# Mutations in a nanobody directed at a MerR family regulator

The target was a MerR family transcriptional regulator from Bacillaceae, possibly a single domain of it.

Target sequence: MHYYTKSQLAKKCNMPESTLHNRLDDFSEYFSPIEVNNQLYYKERDTYKLRVIQGMRTTKPAHSTSEIRKVLKEINKDFKKLDELEQFLNKIK

Starting nanobody, numbered sequentially along the chain: QVQLVETGGGLVQPGGSLRLSCAASGFDISKRWMGWARQVPGKGLEWVSYIQPDGSTEYQDSVKGRFTISRDNAKSTVYLQMNSLKPEDTAVYYCATTGGDSDSFSDFDSWGQGTQVTVSS

This is the structural model for those sequences.
Amino acid sequence: MHYYTKSQLAKKCNMPESTLHNRLDDFSEYFSPIEVNNQLYYKERDTYKLRVIQGMRTTKPAHSTSEIRKVLKEINKDFKKLDELEQFLNKIK
Amino acid sequence: QVQLVETGGGLVQPGGSLRLSCAASGFDISKRWMGWARQVPGKGLEWVSYIQPDGSTEYQDSVKGRFTISRDNAKSTVYLQMNSLKPEDTAVYYCATTGGDSDSFSDFDSWGQGTQVTVSS
Repeated sequence: MHYYTKSQLAKKCNMPESTLHNRLDDFSEYFSPIEVNNQLYYKERDTYKLRVIQGMRTTKPAHSTSEIRKVLKEINKDFKKLDELEQFLNKIK
Repeated sequence: QVQLVETGGGLVQPGGSLRLSCAASGFDISKRWMGWARQVPGKGLEWVSYIQPDGSTEYQDSVKGRFTISRDNAKSTVYLQMNSLKPEDTAVYYCATTGGDSDSFSDFDSWGQGTQVTVSS
């Protein structure tokens, strides 16, 4: 698994840093960055959540913040299930 | 409180070896996932290897067969033996562990200060 700074994440999502910052702030409860040596890092798979936010904001009509939060909550649930599956597979090796 | 301190980094020529040590305190290393990650200049932070409470190990494909993670529970220490080192292994190496009630690979939330490994002729 890879971790990225905000700057690296913005490049990976093809998004201006200011836009990325606002998305992370607006939906901060759905991201859990880590701090390593006084630098914040986000998980590579956080790109899926950012792409979903951007996609839902650009529909016509744009999706509400409430609708986006519901989807992000489900994405986080799905990631937790995948982590549990990976751990199970490692135990049966 | 959880503390992790990495040592053993340095300058080595291609093909050389280093052993990194991670001295852990404030928890039982046999009960948590322990791992190594590295930060390559200009790139993100990537996982290198981890060891689970049951002793199972995993490695990034680029280091399989060259790197070995191990632990000594009595010394509360995790090791990364790095053999056949390449210039692309140059990075700051960090030791990490999960939270006390976490059993997920993605939940590493406690990290050391890092140790520099430089592979250069």

All structures and binding outcomes described here were computed, and none was measured.

## W33Y, D103Y and S104L

In the starting nanobody, W33 of CDR1 and D103 of CDR3 lay against target Q87, while S104 hydrogen-bonded to target D83. Mutating all three was predicted to leave binding essentially unchanged. Y103 spread across the target's E86, Q87 and N90, but Y33 had no lasting contact, and both L104 and the binder's S106 lacked their former bonds to D83. Added packing may have offset lost polar contacts.

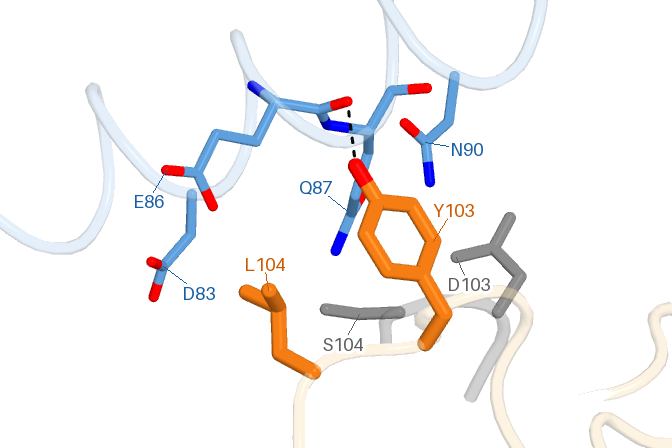
D103Y and S104L near target D83, E86, Q87 and N90, with the old binder superposed on the new pose (old side chains gray, new orange, target residues blue). In every panel, a dashed line is a polar contact in that particular model; the text follows the consensus of the predictions, so the two can differ.

## S104G and F105S

This variant removed the S104 side chain from target D83 and the ring of neighboring F105 from target M1. It was expected to reduce affinity. No reliable pose emerged, so the cause was uncertain, though glycine may have loosened the loop as serine gave up nonpolar surface.

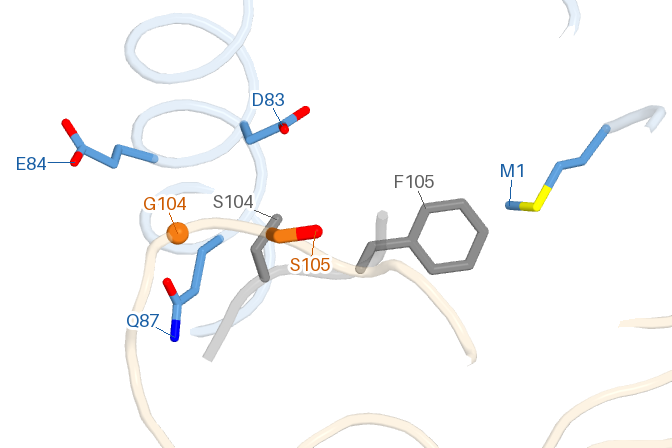
S104G and F105S with target M1, D83, E84 and Q87.

## E58R and F105M

E58 in CDR2 formed a salt bridge with target K93, and F105 rested on target M1. Their replacement made no appreciable difference to predicted binding. R58 hydrogen-bonded to target N90 instead, and M105 still covered M1, suggesting that the salt bridge was dispensable.

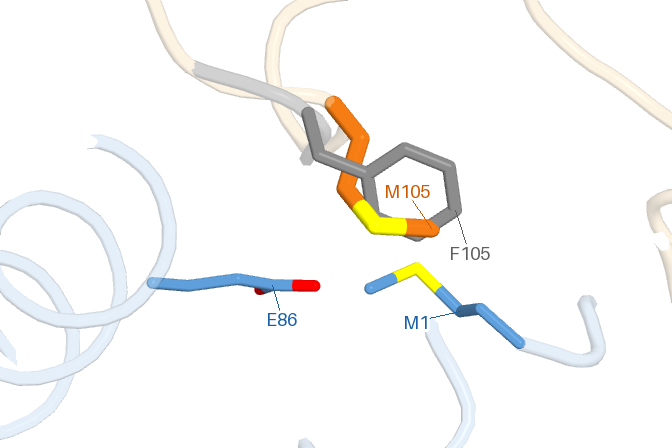
F105M with target M1 and E86.

## D54Q and F105M

The same mutation of the ring on target M1 was paired with one at CDR2's D54, which grazed target K91. The pair was expected neither to help nor to hurt. Q54 stayed peripheral and M105 again met M1, consistent with one hydrophobic side chain standing in for another.

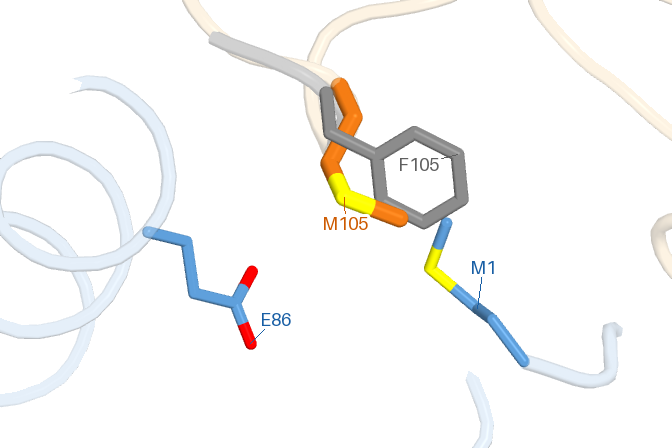
F105M beside target M1 and E86.

## D103S and S106Y

D103 contacted target Q87, while S106 touched target M1 and K43 and hydrogen-bonded to R45 and D83. The double mutation was predicted to improve binding and became the working design. S103 only brushed Q87, and Y106 lay against M1. The sparser contacts did not explain the gain; removing a negative charge near an acidic target helix, or burying an aromatic ring, might have contributed.

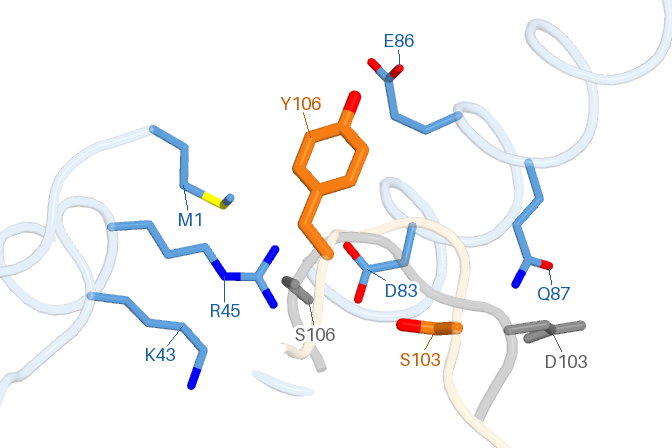
S106Y and D103S with target M1, K43, R45, D83, E86 and Q87.

## F105E and F108Y

In the new working design, F105 lightly touched target M1 and E86, and F108, also in CDR3, grazed target I34. These two mutations were expected to hurt. E105 moved onto target Q87, while Y108 remained marginal. A carboxylate plausibly suited the surroundings of M1 and E86 poorly, although its effect was not isolated.

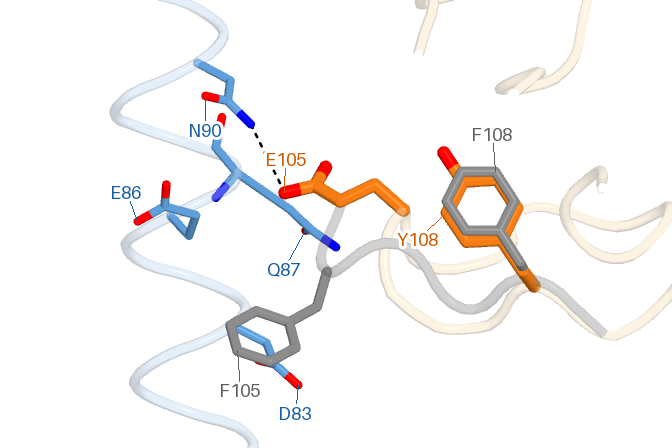
F105E and F108Y near target D83, E86, Q87 and N90, with the old binder superposed on the new pose.

## S104N

S104 now had only glancing contact with target D83 and Q87. With asparagine there, expected affinity stayed about level, and the mutation was not retained. N104 did hydrogen-bond to D83, but that bond apparently added little in this setting.

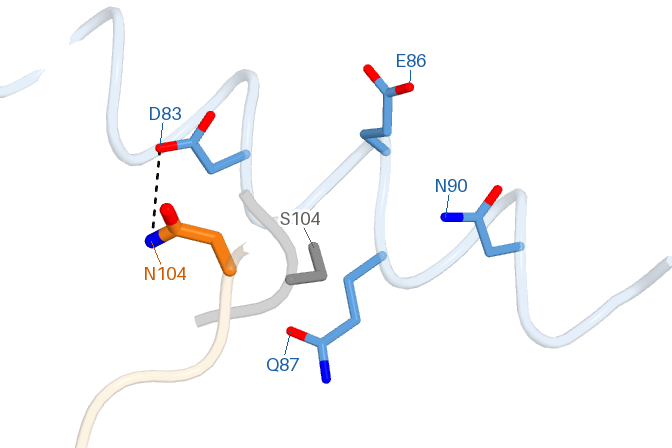
S104N with target D83, E86, Q87 and N90.

## S103T, Y106R and F108V

These mutations replaced Y106, which lay on target M1, and two residues that skimmed target Q87 and I34, respectively S103 and F108. Together they were predicted to impair binding. The complex could not be placed with confidence, leaving the loss of both aromatic rings as a plausible but untested cause.

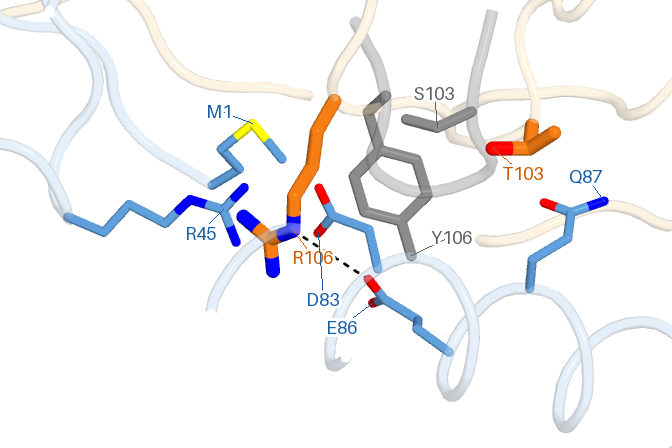
Y106R and S103T with target M1, R45, D83, E86 and Q87.

## F105D and Y106I

Both CDR3 rings near target M1 were replaced, F105 having touched it lightly and Y106 more fully. A reduction in affinity was expected. Neither new residue held a stable contact, although binder D107 gained a salt bridge to target K43. The loop seemed to need its rings more than this added charge pair.

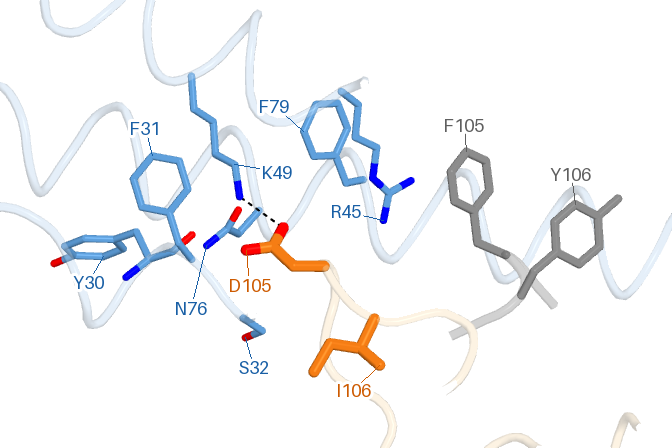
Y106I and F105D with target Y30, F31, S32, R45, K49, N76 and F79, the old binder superposed on the new pose.

## F108W

F108, at the edge of target I34, was enlarged to tryptophan. Predicted binding hardly moved. W108 made only slight contact with target Y3 and I34, so the position appeared to accept a larger ring without profiting from it.

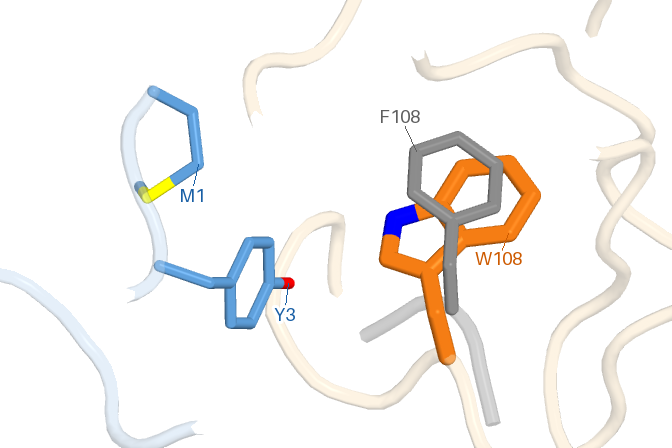
F108W with target M1 and Y3.

## D28T, Q52R and P53T

D28 in CDR1 and P53 in CDR2 had no persistent target contact, and Q52 just reached target N90. This variant was expected to enhance affinity greatly and became the working design. R52 settled against N90, and binder Y106 gained contact with target Y3, while both threonines stayed off the target. Arginine's reach or altered loop geometry may have helped, but no mutation could be credited individually.

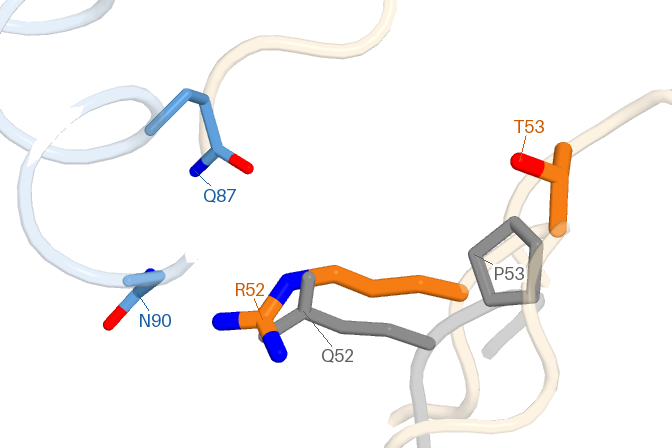
Q52R and P53T with target Q87 and N90.

## R52N and F105E

R52 lay against target N90, and F105 now met target H2 and bonded through its backbone to target Y3. Mutating both was predicted to impair binding severely. Neither replacement kept a steady contact, and binder Y106 lost its packing against target Y3 and K43. The loop had probably slipped from the target's N-terminal strand.

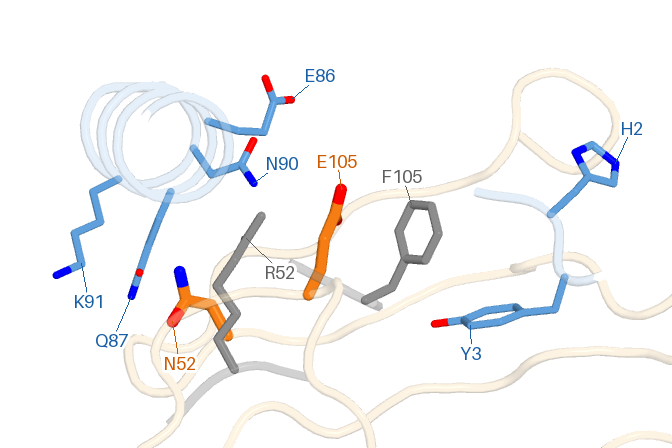
F105E and R52N with target H2, Y3, E86, Q87, N90 and K91.

## S103D and S104I

Both serines contacted target D83, with S104 hydrogen-bonding to it and S103 to target K80. Their replacement was expected to hurt considerably. D103 shifted toward target Q87 and N90, I104 touched D83 without bonding to it, and binder Y106 left target Y3. An acid and a hydrophobe were likely poor partners for the D83 carboxylate.

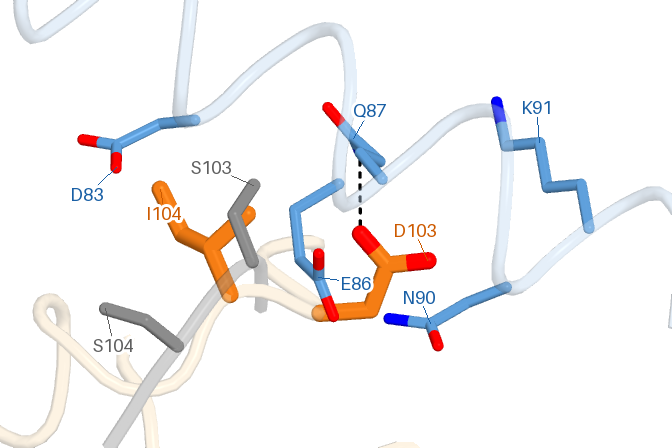
S103D and S104I near target D83, E86, Q87, N90 and K91, with the old binder superposed on the new pose.

## F108L

F108 made only marginal contact with target Y3 and I34. Leucine alone was predicted to impair binding sharply. Its own contacts were similar, but binder Y106 lost its packing on Y3. Since tryptophan had been tolerated, a ring at 108 may support the CDR3 conformation from behind the interface.

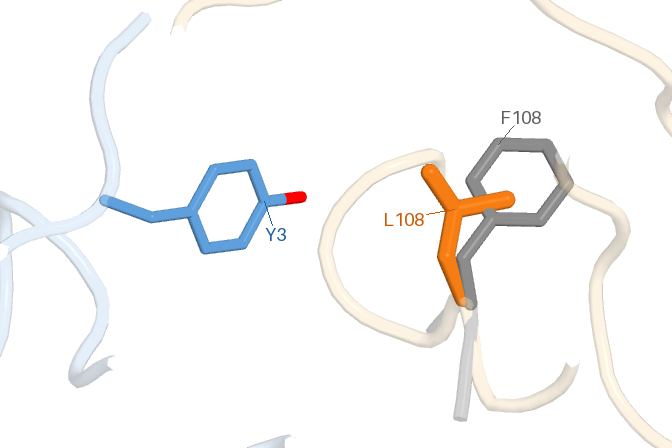
F108L with target Y3.

## S104N with CDR2 mutations present

S104, by now hydrogen-bonded to target D83, was again changed to asparagine. This time the mutation was expected to enhance affinity, and it entered the working design. N104 bonded to both D83 and E86 of the target and touched M1, while binder S103 and Y106 gained hydrogen bonds. The longer amide appeared to span both acids, a benefit that evidently depended on the surrounding sequence.

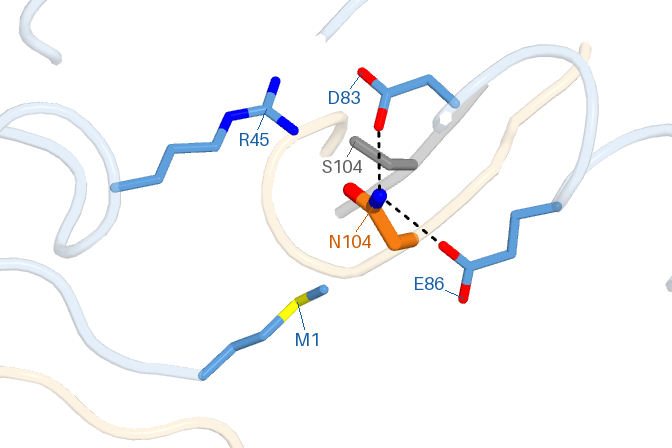
S104N with target M1, R45, D83 and E86.

## D101L and F105Y

D101 in CDR3 brushed target Q87 and K91, while F105 covered target M1 and Y3. The variant was expected to reduce affinity. Y105 kept those partners and L101 stayed peripheral, but binder S103 and Y106 lost hydrogen bonds to the target backbone at D83 and H2. Either mutation might have nudged the loop out of position.

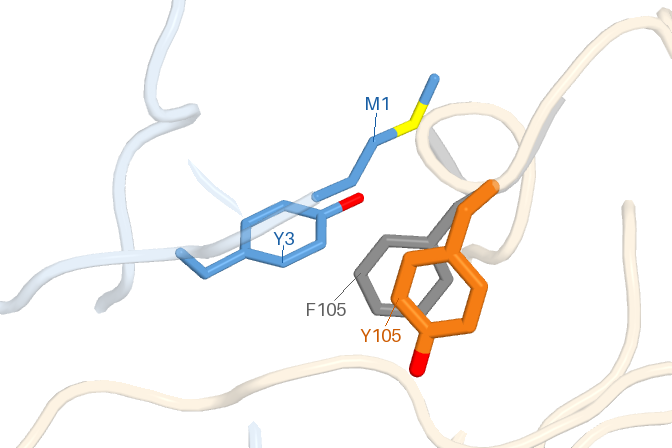
F105Y with target M1 and Y3.

## D101Y, S103G and Y106D

Besides peripheral D101, this variant altered S103, bonded to target D83 and N90, and Y106, which lay among target M1, Y3, K43 and R45. Binding was predicted to be greatly impaired. Y101 reached target Q87, but G103 lost steady contact. D106 formed a salt bridge with R45 while sitting close to the like-charged D83, probably a poor exchange for the ring's broad packing.

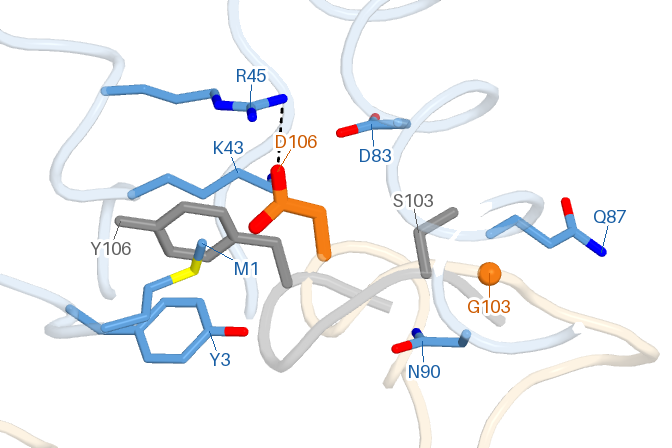
Y106D and S103G with target M1, Y3, K43, R45, D83, Q87 and N90.

## F105Y, Y106L and F108L

All three mutated rings lay near target Y3, with F105 and Y106 also covering target M1. The combination was expected to hurt badly. No dependable pose was obtained, but F108L had been damaging alone and could account for much of the loss.

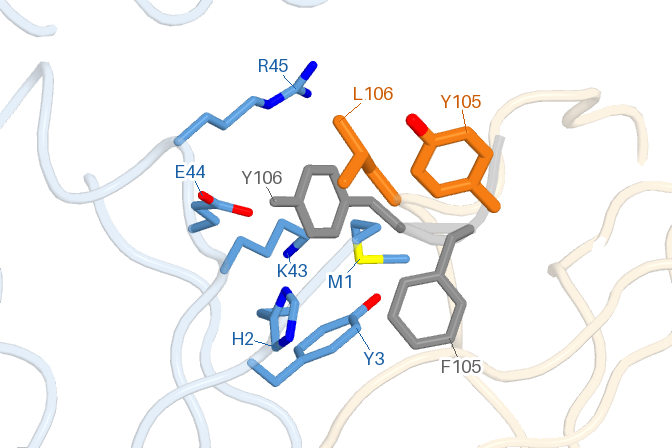
Y106L and F105Y with target M1, H2, Y3, K43, E44 and R45.

## G100D, N104L and Y106S

G100 in CDR3 had no stable contact, whereas N104 bridged target D83 and E86 and Y106 engaged the target's N-terminal strand. A large reduction in affinity was expected from these mutations. D100 and S106 held no contact, L104 merely rested on E86, and binder S103 lost its bonds. The loop had apparently surrendered its polar and aromatic anchors together.

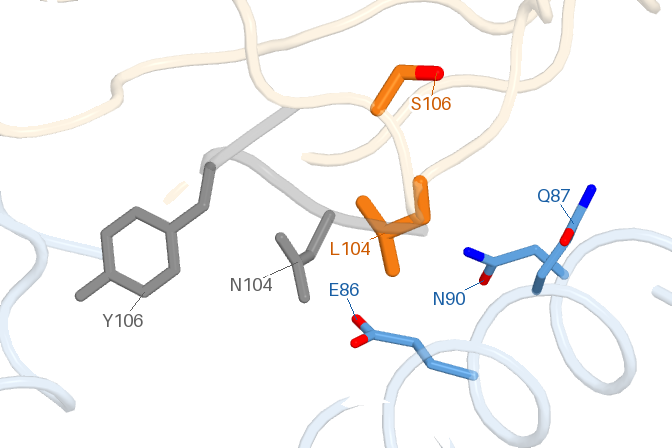
Y106S and N104L near target E86, Q87 and N90, with the old binder superposed on the new pose.

## The resulting design

The best design carried D28T, Q52R, P53T, D103S, S104N and S106Y. It had a confidently modelled interface and was predicted to bind far better than the starting nanobody.

Final sequence: QVQLVETGGGLVQPGGSLRLSCAASGFTISKRWMGWARQVPGKGLEWVSYIRTDGSTEYQDSVKGRFTISRDNAKSTVYLQMNSLKPEDTAVYYCATTGGDSSNFYDFDSWGQGTQVTVSS

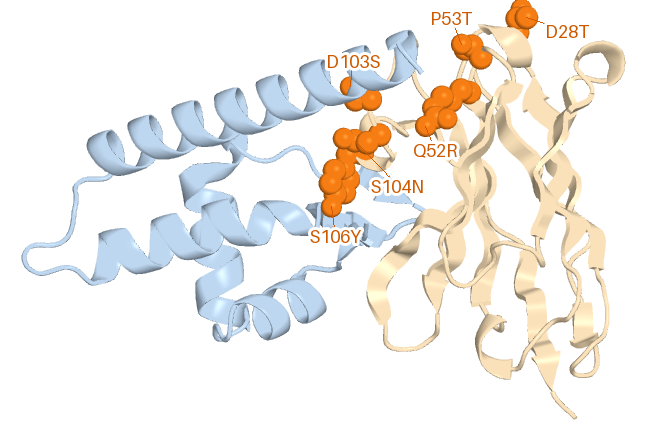
The final complex, with the target pale blue, the binder pale orange and side chains differing from the start as orange spheres.

## What the predictions favored

The modelled interface joined the target's N-terminal strand to its C-terminal helix. Binder framework residues L45 and W47 paired with the backbone of target Y3 and M1, E46 bonded to target H2, and Y94 and W111 covered the area around target V36. These positions were never varied.

In CDR3, the predictions favored small, neutral serine at 103 and asparagine at 104, facing target D83 and E86. They favored a hydrophobic residue at 105 against target M1, tyrosine at 106 among target M1, Y3, K43 and R45, and an aromatic ring at 108. The T28, R52 and T53 combination was favored as a group, although R52 was not among the final model's main contacts. Acids at 103, 105 or 106, removal of the ring at 106, and aliphatic residues at 108 all accompanied weaker predicted binding, though only F108L was tested alone.